Scientist: The target is a resolvase/invertase-type recombinase catalytic domain-containing protein: MTTREEKAPAVLYICAQPSPGAETRGLAEKRATEEGRDFATRHGLSITEVITDPYGEPVPQKRNGWNKVRELAKRGEVGAVITRWPTMISPNHERRYPEVAALQDCGTQVLFSWAPLAATVGGGATR

The starting design is an 80-residue minibinder: SEEDDREIELLLHLQDELAAEVLEDPNPSQEVLDALEAAVDAGMAHAKKHFPDDRLVFQQIRYNRELLDHGRRKKAAANQ

The predicted pose of the binder on its target:
């Protein structure tokens, strides 16, 4: 690497814990963060902000963090939103598709660090 | 319904937490492996009933089953 270019700005979005009444080590959030940062490095993206929501609200428009992601996209401050799973936006495709479309209309890509097009996880060396 | 959405979200999140424990531990406990299997099975049953047309939910649950299988292989190797 002899020449450096500024990486495209992205937000890393994590909809994760805590579970009410359960003690958790936050391993899912930690793993999603690590995978998201690794994804950004591989794809030439600069994570300018990490935004987290607690899970338990399946309607993304009711989440403070997701609304901040929408605002960043509307202002043109990021070109990409990285999240691990499509279900971190919503497990329901009827709620998920309009959110993805709204971001795309702002010129913001939605990128999943879990790659469903990648080979099936079979127990070899995988990410 | 919003309640069905919340329930699948909870089941997927439980799977994600347990799968992370399995991946972190070179010799996962049988208790954790059994809990992950139960969460995967419950998630699959709920998804078949309430989200039969959502391929992404099924892809995530199948991925978590592959992580379960991986964890079982790690445990078997560690006990040799």
């Amino acid at each position: 690497m002899t020449t450096r270019e500024e990486k495209a700005p992205a937000v890393l979005y994590i909809c994760a814990q805590p579970s009410p009444g359960a003690e958790t080590r936050g391993l899912a959030e930690k793993r999603a963060t690590e995978e998201g940062r690794d994804f950004a490095t591989r794809h030439g993206l600069s994570i300018t902000e990490v935004i987290t929501d607690p899970y338990g609200e399946p309607v993304p428009q009711k989440r403070n963090g997701w609304n901040k992601v929408r605002e960043l996209a509307k202002r043109g401050e990021v070109g990409a939103v990285i999240t691990r799973w499509p279900t971190m936006i919503s497990p329901n495709h009827e709620r998920r598709y309009p959110e993805v479309a709204a971001l795309q209309d702002c010129g913001t890509q939605v990128l999943f660090s879990w790659a469903p097009l990648a080979a099936t996880v079979g127990g070899g060396a995988t990410r | 319904s919003e309640e069905d959405d919340r329930e699948i979200e909870l089941l997927l999140h439980l799977q994600d937490e347990l799968a992370a424990e399995v991946l972190e531990d070179p010799n996962p406990s049988q208790e954790v492996l059994d809990a992950l299997e139960a969460a995967v099975d419950a998630g699959m049953a709920h998804a078949k009933k309430h989200f039969p047309d959502d391929r992404l939910v099924f892809q995530q649950i199948r991925y978590n089953r592959e992580l379960l299988d991986h964890g079982r292989r790690k445990k078997a190797a560690a006990n040799q």

How does it sit?

Colleague: All structures and binding outcomes here are computed predictions, not measurements. The binder's helix 1 runs from target P58 and R95, past Y55, to L27. Its helix 3 rests against target W85 and W114, and the preceding loop reaches target N92 and H93.

Scientist: What happens with L12→E and E21→L in helix 1?

Colleague: That variant is expected to be a much weaker binder, with no reliable placement. Originally, binder L12 lies against target T87, and binder E21 against target L27. Burying a charge at position 12 may be costly.

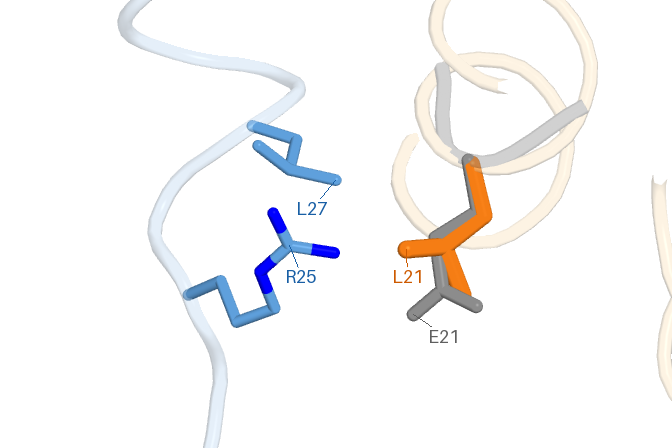
Binder E21→L overlaid on the earlier pose near target R25 and L27, with the old side chain gray, the new orange and target residues blue. Throughout, dashed lines are the polar contacts of just the one model drawn; the discussion ignores those that don't recur across predictions.

Scientist: And D5→E with H13→K?

Colleague: A far weaker binder is expected, and its pose is uncertain. Binder D5 normally bonds to target N92 and R95, while binder H13 touches target A16 and Y55. Longer side chains may fit these sites poorly.

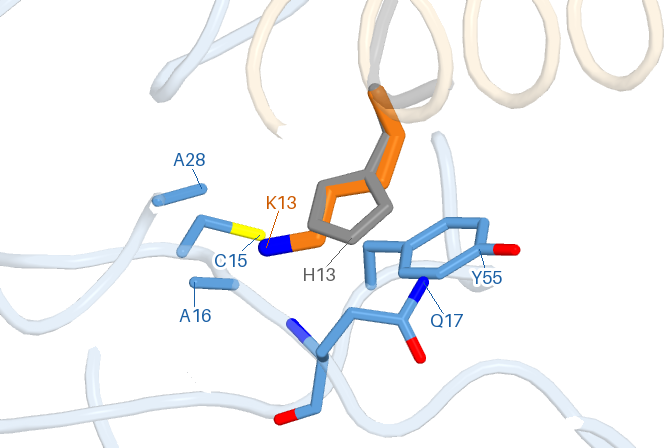
Binder H13→K overlaid on the earlier pose near target A16 and Y55.

Scientist: What about E9→R with L67→R?

Colleague: Again, expect a much weaker binder with no settled pose. Binder E9 starts out hydrogen-bonded to the target's G56 backbone, while binder L67 has no stable contact. Arginine at 9 might crowd the site or repel target R63.

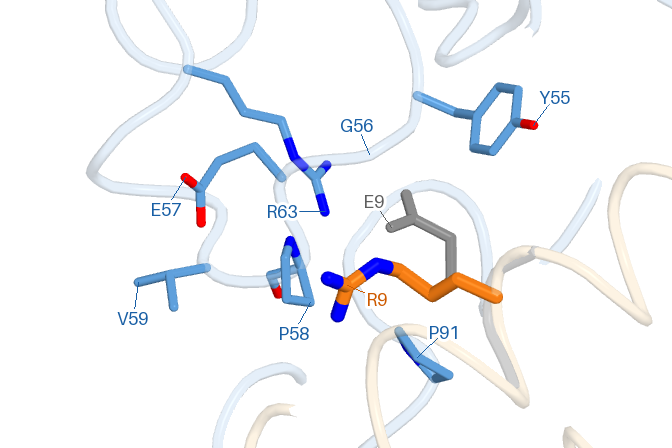
Binder E9→R overlaid on the earlier pose near target G56 and R63.

Scientist: Suppose the mutations are E9→M and H70→T.

Colleague: This is expected to be a stronger binder and becomes the running best. Binder M9 gives up the backbone hydrogen bond and lies against target E57 and P58. Removing an acid beside target E57 plausibly helps. Position 70 makes no lasting contact either way, though its contribution isn't separated.

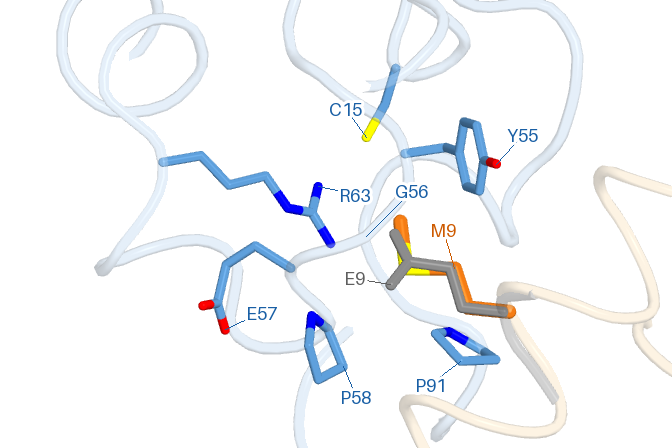
Binder E9→M near target G56, E57 and P58.

Scientist: Building on that, how do E21→I and Y63→H fare?

Colleague: They are expected to give a weaker binder. Binder I21 only grazes target L27. Binder H63 keeps tyrosine's partners, target W85 and W114, but its smaller ring may cover them less well.

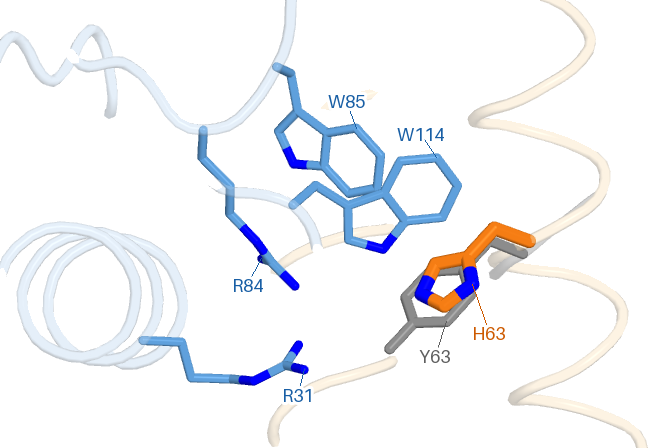
Binder Y63→H near target W85 and W114.

Scientist: And E17→M with Y63→E?

Colleague: Expect a much weaker binder. Methionine cannot keep binder E17's hydrogen bonds to the target backbone at L27 and A28. Binder E63 still meets target W114 but loses target W85, suggesting that an acid replaces the ring poorly.

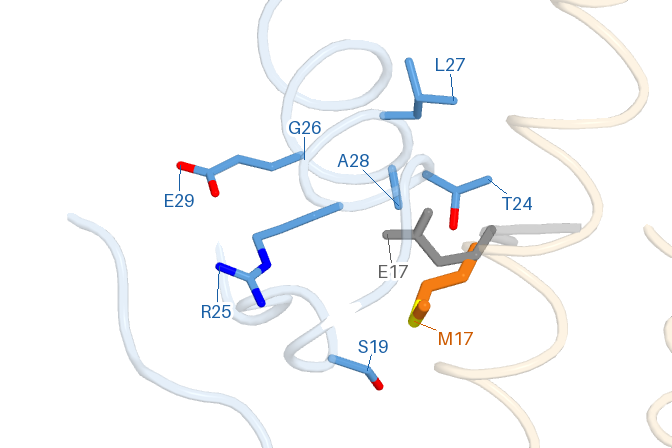
Binder E17→M near target T24, L27 and A28.

Scientist: What does a step with H13→Q and E21→V do?

Colleague: Predicted binding is about the same, so the running best stays. Binder Q13 keeps target Y55 and trades target A16 for hydrogen bonds to the target's C15 and G56 backbone. Binder V21 loosens its contact with target L27. These effects may cancel, or both may be small.

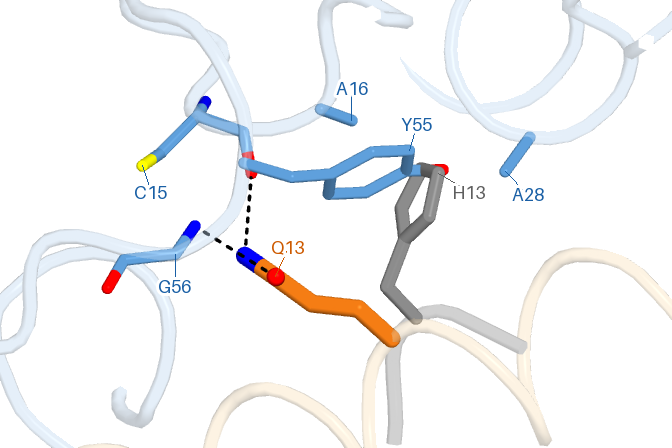
Binder H13→Q near target C15, Y55 and G56.

Scientist: How about D5→T and L23→I?

Colleague: The expectation is a weaker binder. Binder T5 touches target P58 and P91 but lacks aspartate's hydrogen bond to target N92 and salt bridge to target R95. That seems the likelier cost, since position 23 only brushes target R31 either way.

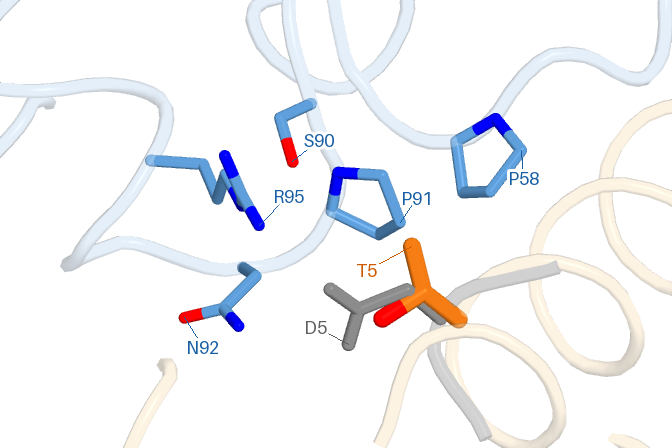
Binder D5→T near target P58, N92 and R95.

Scientist: And M9→Y with R55→Y?

Colleague: That pair is also expected to make a weaker binder. Binder Y9 spreads across target C15, Y55, G56, E57 and P91 but leaves target P58. Binder position 55 loses a faint contact with target A125. The contacts don't clearly explain the decline.

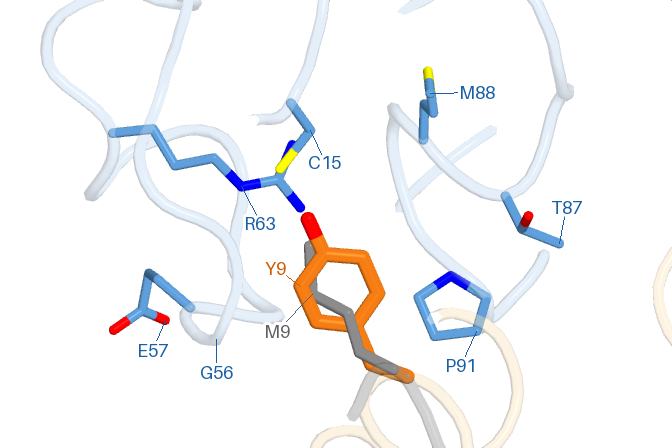
Binder M9→Y near target C15, E57 and P91.

Scientist: What comes of D5→H with D16→Q?

Colleague: A much weaker binder is expected, without a dependable pose. Both mutations remove acids that hold polar contacts: binder D5 with target N92 and R95, and binder D16 with target W85. Either could matter.

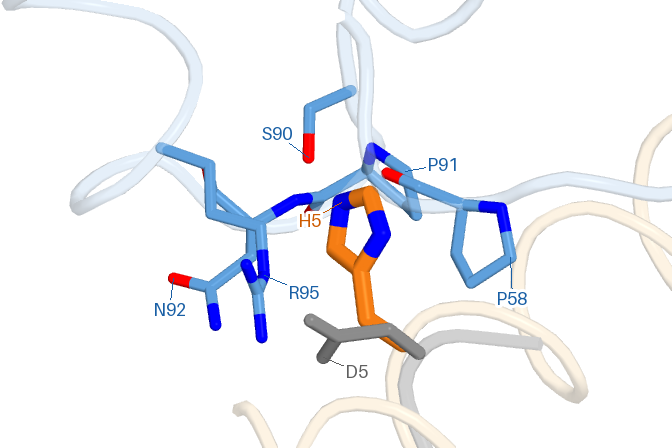
Binder D5→H overlaid on the earlier pose near target N92 and R95.

Scientist: What about D54→W and Q59→M?

Colleague: The result is expected to be a stronger binder, and both mutations join the running best. In the binder's loop, W54 gives up aspartate's bonds to target R96 and the target's H93 backbone to lie across target P91, N92 and H93. Binder M59 settles against target L117, which glutamine hardly reaches. Added nonpolar contact at either site may outweigh the lost bonds.

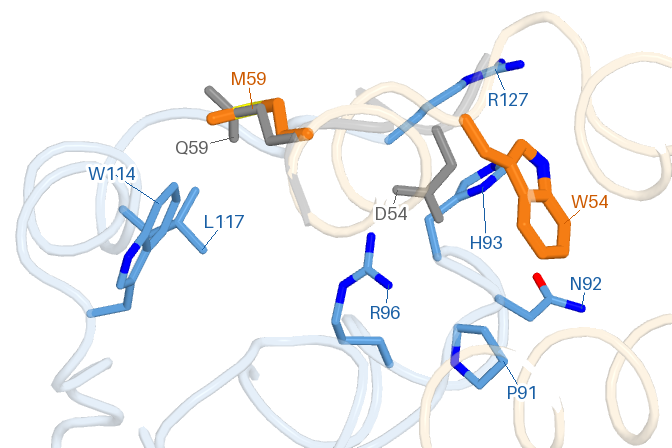
Binder D54→W and Q59→M near target P91, H93 and L117.

Scientist: From there, what do R6→T and Q60→D do?

Colleague: They are expected to yield a far weaker binder. Binder T6 loses arginine's salt bridge to target E57 and hydrogen bond to the target's G56 backbone. Binder D60 keeps glutamine's contacts with target W85 and T87, so position 6 is the more visible suspect.

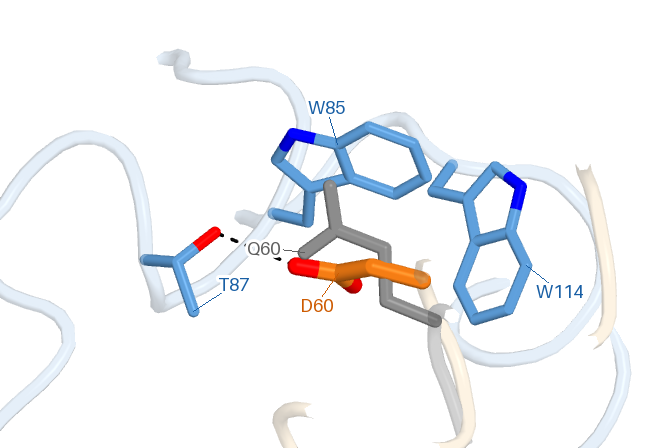
Binder Q60→D near target W85 and T87.

Scientist: And R6→N with A20→L?

Colleague: Here too, expect a much weaker binder. Binder L20 extends alanine's contact with target L27 to target A28 and R31, but binder N6 retains only target P58. This again suggests that arginine's reach and charge matter.

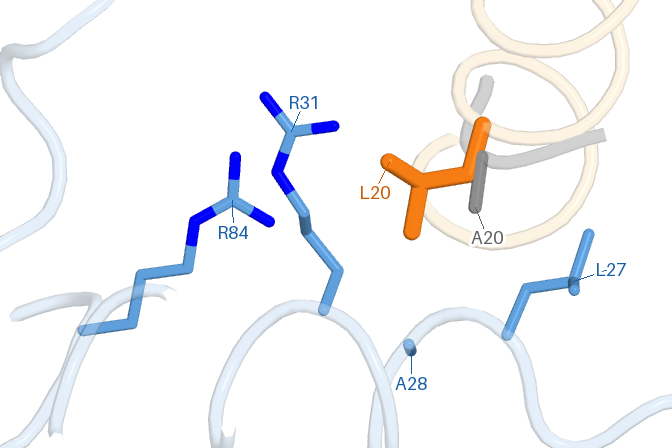
Binder A20→L near target L27, A28 and R31.

Scientist: How does a step with D16→F and L23→R turn out?

Colleague: It is expected to produce a weaker binder. Binder F16 touches target W85 without aspartate's hydrogen bond. Binder R23, like leucine, meets target R31 and adds a salt bridge to target E35, but repulsion from target R31 and R84 may offset that.

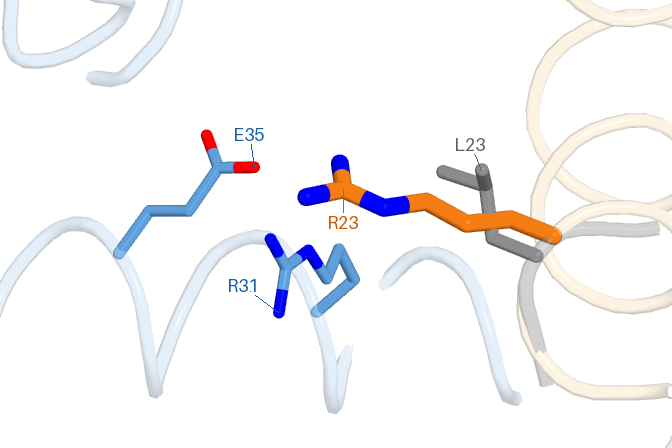
Binder L23→R near target R31 and E35.

Scientist: And E24→D with W54→D?

Colleague: A weaker binder is expected. Binder D54 regains its bonds to target H93 and R96 but gives up tryptophan's broad packing. Binder position 24 loses only a glancing contact with target K30, so the result points toward tryptophan's value without isolating it.

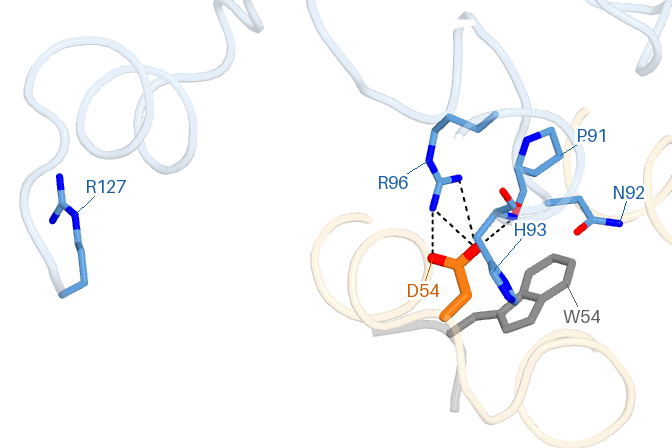
Binder W54→D near target P91, H93 and R96.

Scientist: What about D5→Q and E21→Q?

Colleague: That design is expected to be a much weaker binder. Binder Q21 still meets target L27. Binder Q5 stays against target P58 and N92, but aspartate's hydrogen bond and its salt bridge to target R95 disappear, probably the main loss.

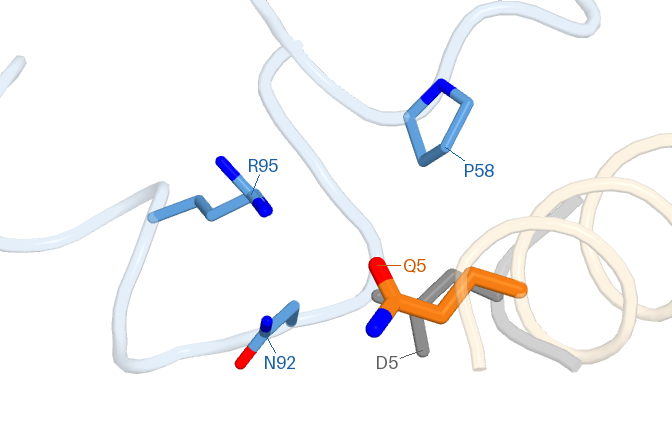
Binder D5→Q near target P58, N92 and R95.

Scientist: Which design comes out best overall?

Colleague: The one carrying E9→M, D54→W, Q59→M and H70→T, expected to be a much stronger binder than the start: SEEDDREIMLLLHLQDELAAEVLEDPNPSQEVLDALEAAVDAGMAHAKKHFPDWRLVFMQIRYNRELLDTGRRKKAAANQ

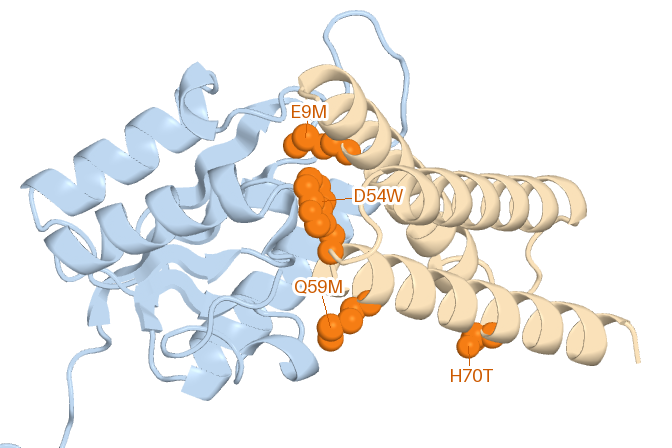
The final complex, with the target pale blue, the binder pale orange and side chains that differ from the start as orange spheres.

Scientist: So what does this target want from a binder?

Colleague: Mutations come in pairs, so individual preferences are inferences. Along helix 1, the predictions favor specific polar partners: aspartate at 5 for target N92 and R95, arginine at 6 for target G56 and E57, aspartate at 16 for target W85, and glutamate at 17 for the target's L27 and A28 backbone.

For packing, they favor methionine at 9 against target P58, tryptophan at 54 across target P91 to H93, methionine at 59 against target L117, and tyrosine at 63 against target W85 and W114.

They disfavor replacing binder D5 or R6, and argue against charge at binder positions 9, 12 or 63. Extra contact alone isn't enough, as the variants with tyrosine at 9 or leucine at 20 suggest.